# Mutating an antibody Fv against a bacterial UPF0033 domain-containing protein

The target is a bacterial UPF0033 domain-containing protein.

Target sequence: MAETVDARGLSCPQPVINAHKKMKETGSGTFEVLVDTATSRDNVTRMATREGWNAEVREEGEDILLVLKK

Starting Fv, numbered sequentially along each chain: VH: EVQLQQSGAELARPGASVKLSCKASGYDFTSSYMQWVKQRPGQGLEWIGAIRASSGITRYIQNFKGKATLTADKSSSTAYMQLSSLASEDSAVYYCARMRRVSGSPKEDYWGQGTSVTVSS VL: DIVMTQSPASLSMAIGEKVTIRCITSTDISNSLNWYQQKPGEPPKLLISEASKLAPGVPSRFSSSGYGTDFVFTIENMLSEDVADYYCLQDYDIPRTFGGGTKLEIK

Structure prediction before any mutation:
């Protein structure tokens, strides 16, 4: 399974920072980011798009899973 | 079925503390936030804060920092809120609540029945 | 914190009339706006989530629309059982915040 960056409970800008760090470490491929606010979902998605990654959003309860692919 | 069972009414003197409980059943307690809401008699709803049982991470609205302390016991699926330095404005009903999403369906909320706290002045 | 301005604070309507309640937010919250109904002695009940999605079992006479900062909640054909307090709640960011509420009564 793809690796997951768990950023639940973190405040802006930490979810974006953590996701971006993983993107740089991975370079390309697939990984997941787990957030728990709509703000984090939107900010991580916006950053990912800017970096050339595709983002798929899956929601369950208070958890939001972002599947990032490049 | 999801149930949130709250502890019974509290009568307290000014300056005391009370600890309210909210026992969850019918879902994975550790995978979601438990939220707490205050409502004074005849007044609106005030969001107090939330705790995620899996990590112990808490969030509070500014007015309740120092007033409310949220904890959780994973083994008993019970969330707690301690209210400190009680004053008359703390007299209210306190609710615990959580949200549930079923795949492909609108969000659902589950609320406890509320716990009444009365601070005699 | 995201400030929620709900209006009106109180409203008296006749049975069969249309009820309209507004919620305006201090910042863009996308569609992360929920509407609650609360009757005396009861906990709040979720009616609408994500600005427009009816919760299970909620009658279709309830509806809502909006995006960003301006949201509207509507009851078509008010019934006596709709007498309650109504609240908007944003869940876009933490802390969550409620609107001030609307007390709905029968004229």
């Amino acid at each position: 399974m793809a690796e997951t960056v768990d950023a639940r409970g973190l405040s802006c800008p930490q979810p974006v920072i953590n996701a971006h760090k993983k993107m740089k470490e991975t370079g390309s491929g697939t990984f997941e980011v787990l957030v728990d606010t709509a703000t984090s979902r939107d900010n991580v998605t916006r950053m990912a798009t800017r970096e050339g990654w595709n983002a798929e959003v899956r929601e369950e309860g208070e958890d939001i899973l972002l599947v990032l692919k490049k | 079925e999801v149930q949130l069972q709250q502890s019974g009414a509290e009568l307290a003197r000014p300056g005391a503390s009370v600890k309210l409980s909210c026992k969850a059943s019918g879902y994975d307690f550790t995978s979601s936030y438990m939220q707490w809401v205050k409502q004074r008699p005849g007044q609106g709803l005030e969001w107090i804060g939330a705790i995620r049982a899996s990590s112990g991470i808490t969030r509070y609205i500014q007015n309740f920092k120092g007033k409310a302390t949220l904890t959780a016991d994973k083994s008993s699926s019970t969330a707690y809120m301690q209210l400190s330095s009680l004053a008359s404005e703390d007299s209210a009903v306190y609710y615990c609540a959580r949200m549930r999403r079923v795949s492909g369906s609108p969000k659902e909320d589950y609320w406890g029945q509320g716990t009444s706290v009365t601070v005699s002045s | 914190d995201i400030v929620m301005t709900q209006s009106p604070a109180s409203l008296s309507m006749a049975i069969g009339e249309k009820v309209t309640i507004r919620c305006i937010t201090s910042t863009d919250i996308s569609n992360s706006l929920n509407w609650y109904q609360q009757k005396p002695g009861e906990p709040p009940k979720l009616l609408i989530s994500e600005a427009s999605k009816l919760a299970p079992g909620v009658p279709s006479r309830f509806s809502s629309s909006g995006y960003g900062t301006d949201f509207v909640f509507t009851i078509e054909n008010m019934l006596s059982e709709d007498v309650a307090d109504y609240y908007c709640l944003q869940d876009y960011d933490i802390p969550r915040t409620f609107g001030g509420g609307t007390k709905l009564e029968i004229k």

Everything said here about structures and binding comes from computational prediction, not from measurement.

## 1. Light-chain D93E

With light-chain D93E in place, the binder was predicted to match the reference, at this point the starting Fv. Asp93, in CDR-L3, rested against target Thr39, and glutamate did the same. The extra methylene preserved the charge and found no new partner, so Asp93 stayed.

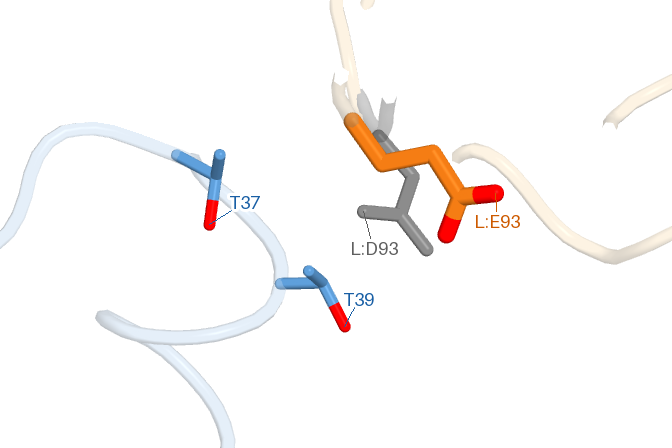
Light-chain D93E near target Thr37 and Thr39, with the old side chain in gray, the new one in orange and target residues in blue. Throughout, dashed lines are the polar contacts of just the one model drawn; only those that persist from model to model count as bonds in the text.

## 2. Heavy-chain R59H

Heavy-chain R59H, in CDR-H2, had a neutral influence on predicted binding. Arginine and histidine both lay against Gly9 in a target loop. Glycine leaves its backbone exposed, and either side chain could apparently cover it. The reference kept Arg59.

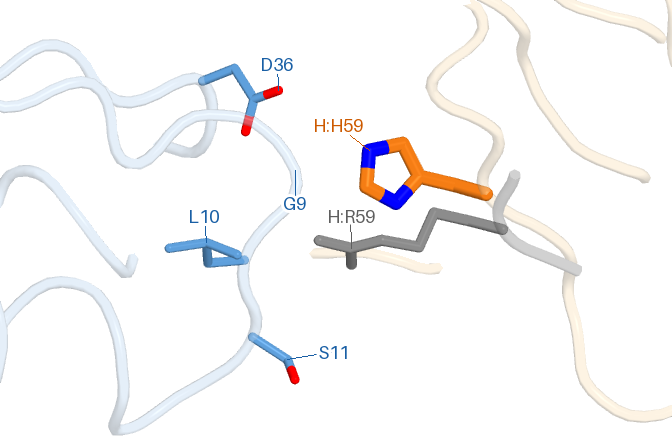
Heavy-chain R59H with target Gly9, Leu10, Ser11 and Asp36.

## 3. Light-chain I94L

What light-chain I94L did, basically, was leave predicted binding as it was. In CDR-L3, Ile94 only grazed target Thr37, whereas leucine settled against it. Elsewhere, heavy-chain Tyr33 lost its backbone hydrogen bond with target Glu62, and heavy-chain Arg59 came away from target Gly9. Gain and losses may have cancelled, and leucine was not adopted.

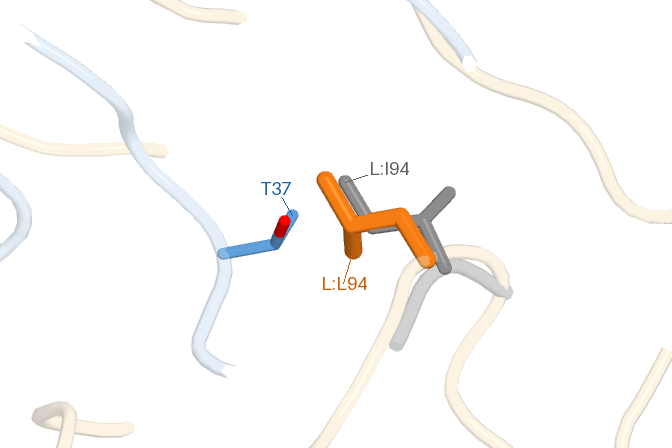
Light-chain I94L beside target Thr37.

## 4. Light-chain D93S

The variant carrying light-chain D93S was predicted to underperform the reference. Aspartate had leaned on target Thr39, but with serine the complex could not be modelled reliably. Since glutamate had been tolerated, the negative charge or the larger size may matter here, although the Thr39 contact alone does not explain the drop. Asp93 was retained.

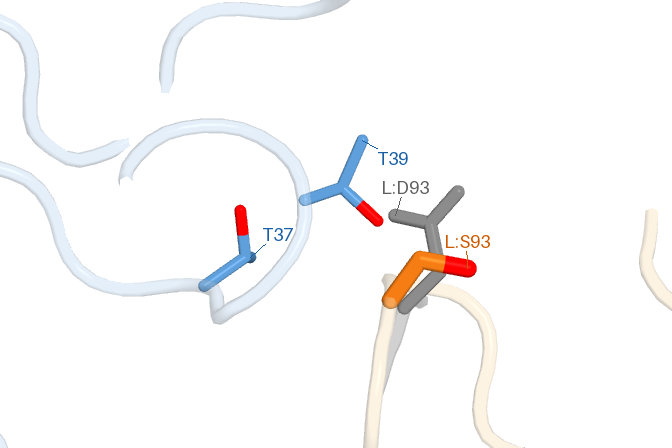
Light-chain D93S with target Thr37 and Thr39.

## 5. Heavy-chain R59Y and light-chain Y92E

Together, heavy-chain R59Y and light-chain Y92E disfavored binding in the prediction. No dependable binding mode emerged, so only the old contacts are known. Heavy-chain Arg59 had covered target Gly9. Light-chain Tyr92, in CDR-L3, had lain along target helix residues Ala38, Thr39 and Asp42, hydrogen-bonding main chain to main chain with Ala38 and Thr39, and also bonding to Asp42.

Glutamate would remove that ring and put one acid near another, a plausible penalty, though the two mutations cannot be separated. Both were dropped.

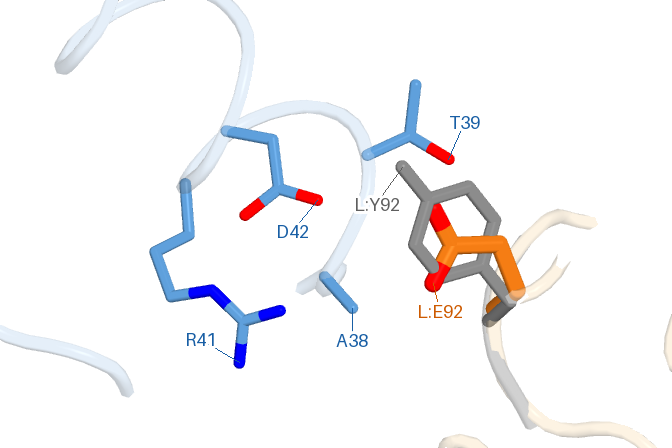
Light-chain Y92E with target Ala38, Thr39, Arg41 and Asp42, the variant laid onto the earlier design's pose.

## 6. Heavy-chain S55P

The effect of heavy-chain S55P was a large boost in predicted binding. Ser55, in CDR-H2, had made no consistent contact, while proline pressed against target Arg8. In the same CDR, Ile57 also reached Arg8, and Arg52 gained contact with target Glu62. Heavy-chain Tyr33 stopped resting on target Asp36 but kept its hydrogen bond there.

Proline offers a nonpolar ring that can suit arginine's aliphatic stem, and it restricts the backbone, so it probably both added surface and steadied the loop. This variant became the reference.

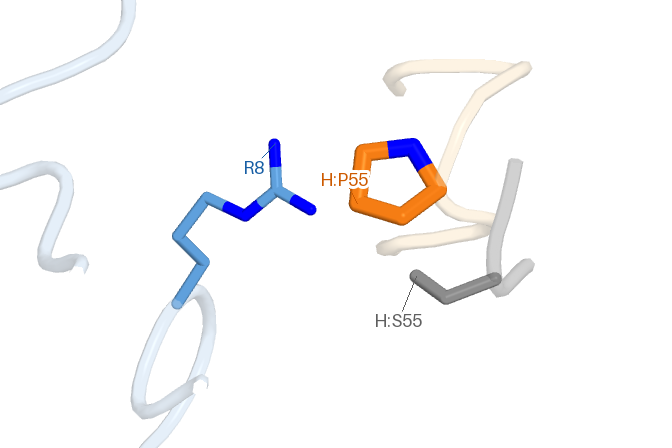
Heavy-chain S55P next to target Arg8.

## 7. Heavy-chain Y33F and light-chain Y92R

With heavy-chain Y33F and light-chain Y92R, the binder fell far below the reference in the prediction. In CDR-H1, Phe33 preserved the packing and backbone hydrogen bond with target Glu62 but, lacking a hydroxyl, lost the bond to target Asp36.

Light-chain Arg92 still touched target Ala38 and formed a salt bridge with Asp42. However, it gave up the main-chain hydrogen bonds and the Thr39 contact, and brought its positive charge close to target Arg41. The new ion pair evidently did not make up for the combined losses, and neither mutation was kept.

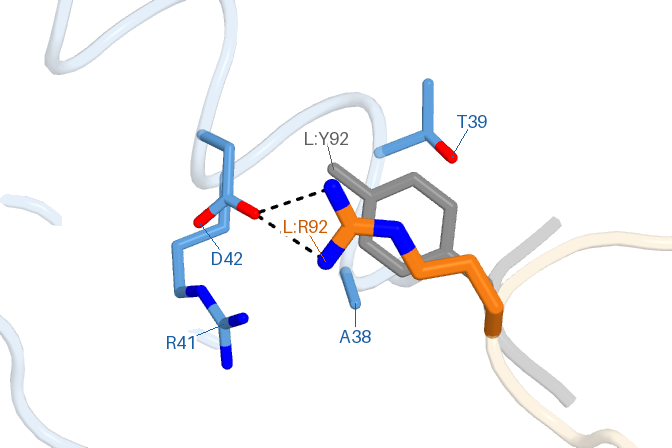
Light-chain Y92R among target Ala38, Thr39, Arg41 and Asp42.

## 8. Light-chain I94Y

Light-chain I94Y favored binding in the model. Tyrosine lay against target Thr37, which isoleucine had only brushed, and heavy-chain Arg59 gained a salt bridge with target Asp36. Leucine had also reached Thr37 without benefit, so that contact was probably not enough. The difference may be that the ring filled the space while letting its neighbors keep and extend their interactions. Tyr94 joined Pro55 in the reference.

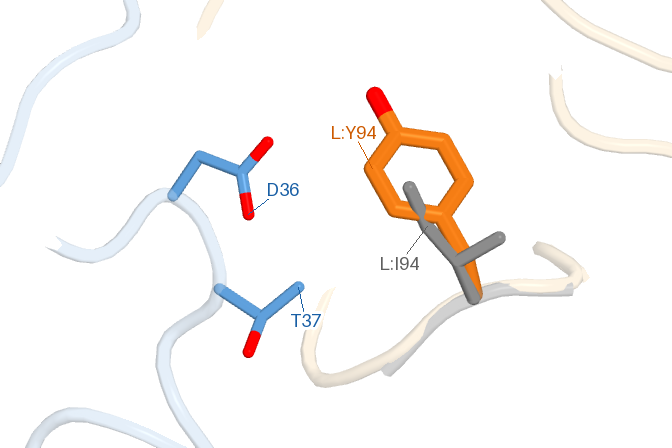
Light-chain I94Y with target Asp36 and Thr37.

## 9. Heavy-chain R52L and light-chain Y94R

Combining heavy-chain R52L with light-chain Y94R sharply reduced predicted binding. The variant had no trustworthy placement on the target. Heavy-chain Arg52, although near the like charge of target Arg8, had contacted target Glu62 and formed a salt bridge with Asp63, which leucine cannot do. Meanwhile, light-chain Arg94 replaced the ring on target Thr37 with a flexible, charged side chain. Either could have been responsible, and both were discarded.

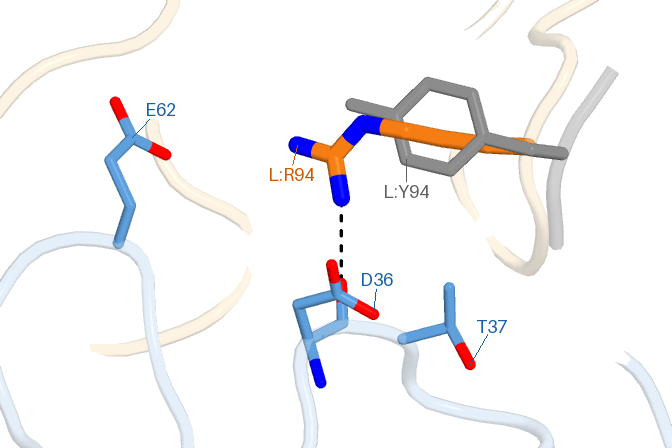
Light-chain Y94R with target Asp36, Thr37 and Glu62.

## 10. Heavy-chain S32T

With heavy-chain S32T, the binder was predicted to perform about as well as the reference. Ser32, in CDR-H1, had only skimmed target Glu62. Threonine, larger by a methyl group, made fuller contact, but apparently added too little to matter. Serine remained.

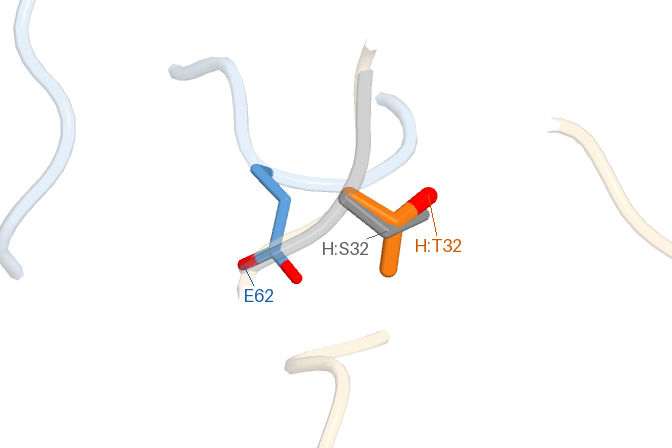
Heavy-chain S32T beside target Glu62.

## 11. Heavy-chain R100Y

In CDR-H3, heavy-chain R100Y neither favored nor disfavored modelled binding. Arg100 had been in glancing contact with target Gly61 and Glu62, and tyrosine found no lasting partner. Despite the nearby acid, the arginine had formed no salt bridge, which may be why its charge was dispensable. The reference was unchanged.

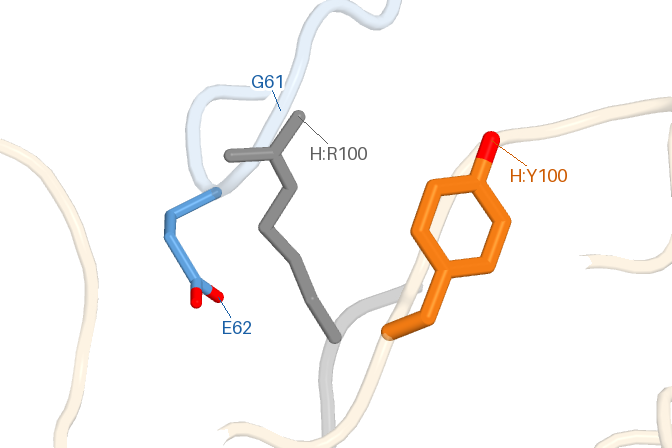
Heavy-chain R100Y with target Gly61 and Glu62.

## 12. Heavy-chain I57L

Heavy-chain I57L left predicted binding essentially where it was. Both isomers sat against target Arg8 and Gly9, suggesting that this CDR-H2 position supplied nonpolar bulk with little regard to where the side chain branched. Ile57 stayed.

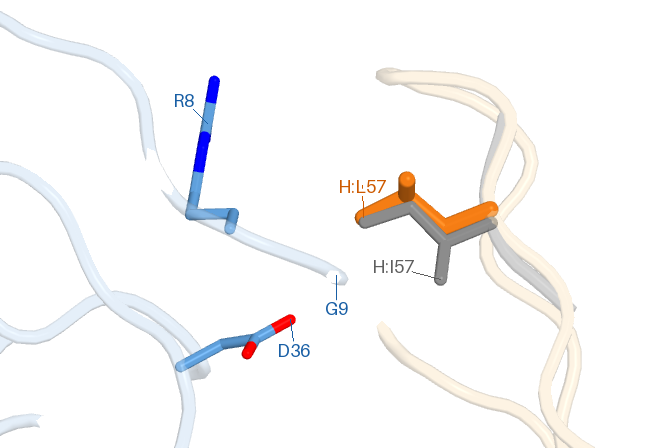
Heavy-chain I57L with target Arg8, Gly9 and Asp36.

## 13. Heavy-chain P55S

With the heavy-chain reversion P55S, the binder was predicted to do worse than the reference. The contact with target Arg8 disappeared, and serine again had no stable partner. Proline therefore still appeared to contribute with light-chain Tyr94 present, and it was retained.

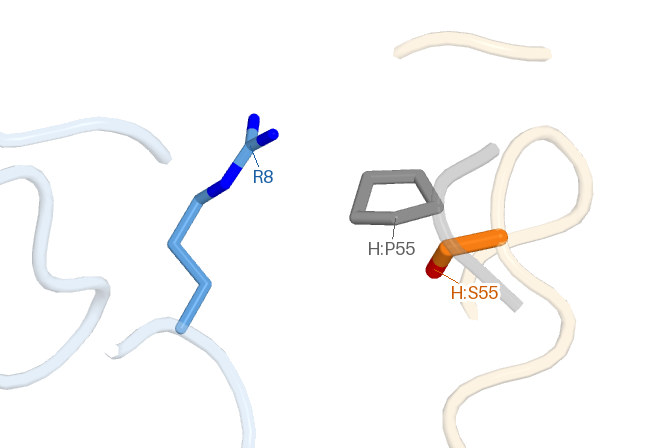
Heavy-chain P55S next to target Arg8.

## 14. Heavy-chain S32N and K107P

The heavy-chain pair S32N and K107P favored predicted binding. Asn32 nestled against target Glu62, which serine had scarcely reached. At position 107, in CDR-H3, neither lysine nor proline made persistent contact with the target.

Threonine had made a similar contact at position 32 without benefit, so the contacts do not fully explain the gain. Asparagine may have fitted better, or proline may have stiffened CDR-H3, but neither was tested alone. Both entered the reference.

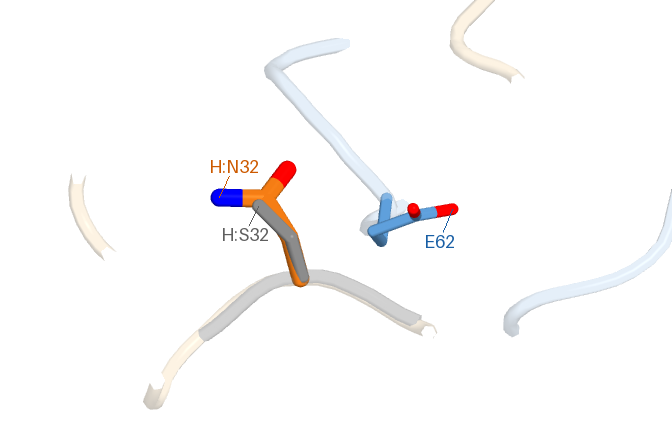
Heavy-chain S32N beside target Glu62.

## 15. Heavy-chain Y33L

What heavy-chain Y33L did was greatly reduce predicted binding. Leucine kept the packing and backbone hydrogen bond with target Glu62 but lost the hydrogen bond to target Asp36, and neighboring heavy-chain Asn32 lost its hold on Glu62.

This single mutation showed that position 33 mattered in its own right. Phenylalanine had lost the same Asp36 bond, which points toward the hydroxyl, although it came with a second mutation and leucine also removes the ring. Tyr33 was kept.

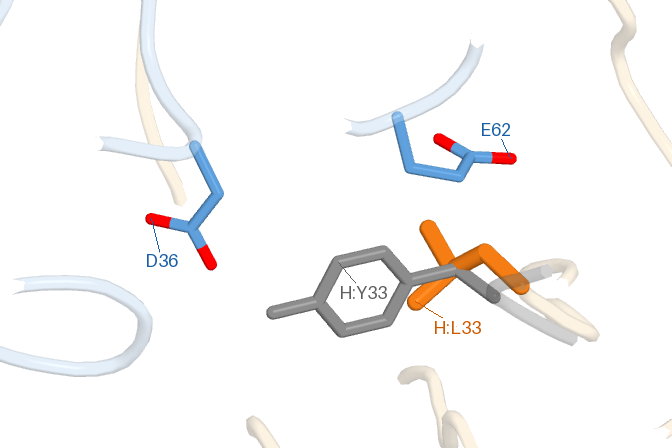
Heavy-chain Y33L with target Asp36 and Glu62.

## 16. Heavy-chain I57L

With heavy-chain I57L now placed alongside Asn32 and Pro107, the binder was predicted to match the reference. Leucine again reproduced isoleucine's contacts with target Arg8 and Gly9, so the tolerance held in both backgrounds. Isoleucine remained.

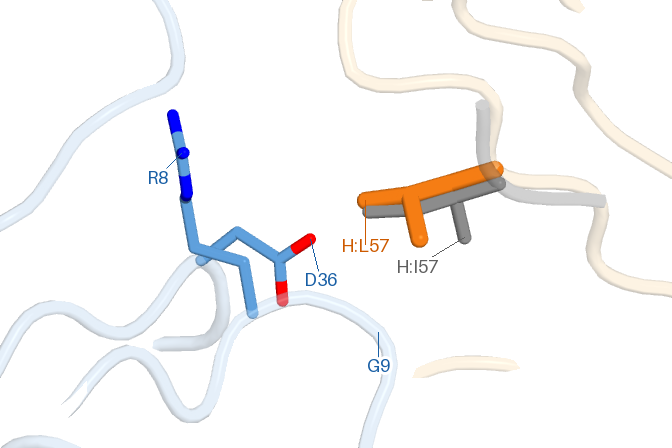
Heavy-chain I57L near target Arg8, Gly9 and Asp36.

## 17. Heavy-chain S103R

Heavy-chain S103R, in CDR-H3, had no clear influence on predicted binding. Ser103 had made only marginal contact with Glu59 on a target strand. Arginine formed a salt bridge with it but also approached target Arg41. Repulsion may have offset the attraction, and the mutation was not carried forward.

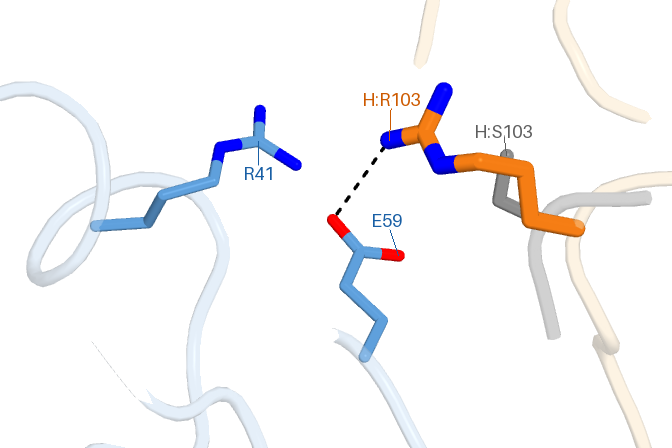
Heavy-chain S103R with target Arg41 and Glu59.

## The final design

The best design overall was variant 14, carrying heavy-chain S32N, S55P and K107P and light-chain I94Y. It was predicted to bind far better than the starting Fv, and its interface was modelled with confidence.

Final sequence: VH: EVQLQQSGAELARPGASVKLSCKASGYDFTSNYMQWVKQRPGQGLEWIGAIRASPGITRYIQNFKGKATLTADKSSSTAYMQLSSLASEDSAVYYCARMRRVSGSPPEDYWGQGTSVTVSS VL: DIVMTQSPASLSMAIGEKVTIRCITSTDISNSLNWYQQKPGEPPKLLISEASKLAPGVPSRFSSSGYGTDFVFTIENMLSEDVADYYCLQDYDYPRTFGGGTKLEIK

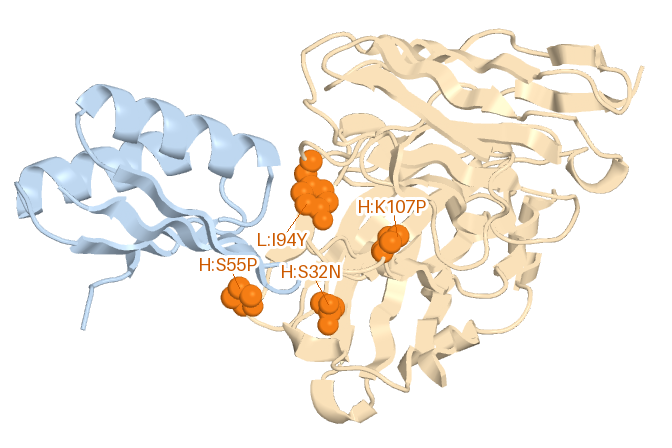
The whole final complex, with the target in pale blue, the binder in pale orange and the side chains that differ from the start as orange spheres.

## What this target wants from a binder

At the target's acidic patch, the predictions favored well-placed hydrogen-bond donors and arginines. Heavy-chain Tyr33 bridged target Asp36 and Glu62, while heavy-chain Arg52 and Arg59 paired with target Asp63 and Asp36, respectively. Tyr33 had the firmest support: Arg52 was changed only in a double mutant, and histidine could replace Arg59 before its salt bridge appeared. Heavy-chain Asn32 and Pro107 were favored as a pair. Heavy-chain Arg100 and Val102 touched target Gly61 in the final model, though position 100 had tolerated tyrosine.

Over target Arg8 and Gly9, the predictions favored nonpolar side chains: proline at heavy-chain 55, and isoleucine or leucine at heavy-chain 57. Along target Thr37 to Asp42, they favored a light-chain run of tyrosine at 92, an acidic residue at 93 and tyrosine at 94, with the case for Tyr92 resting on its contacts and on double mutants.

The models argued against leucine at heavy-chain 33, serine at heavy-chain 55 or light-chain 93, and combinations that put a charged residue in place of either of those light-chain tyrosines. Nor was an added salt bridge sufficient for a predicted gain: neither variant that brought a new arginine close to target Arg41 improved on its reference.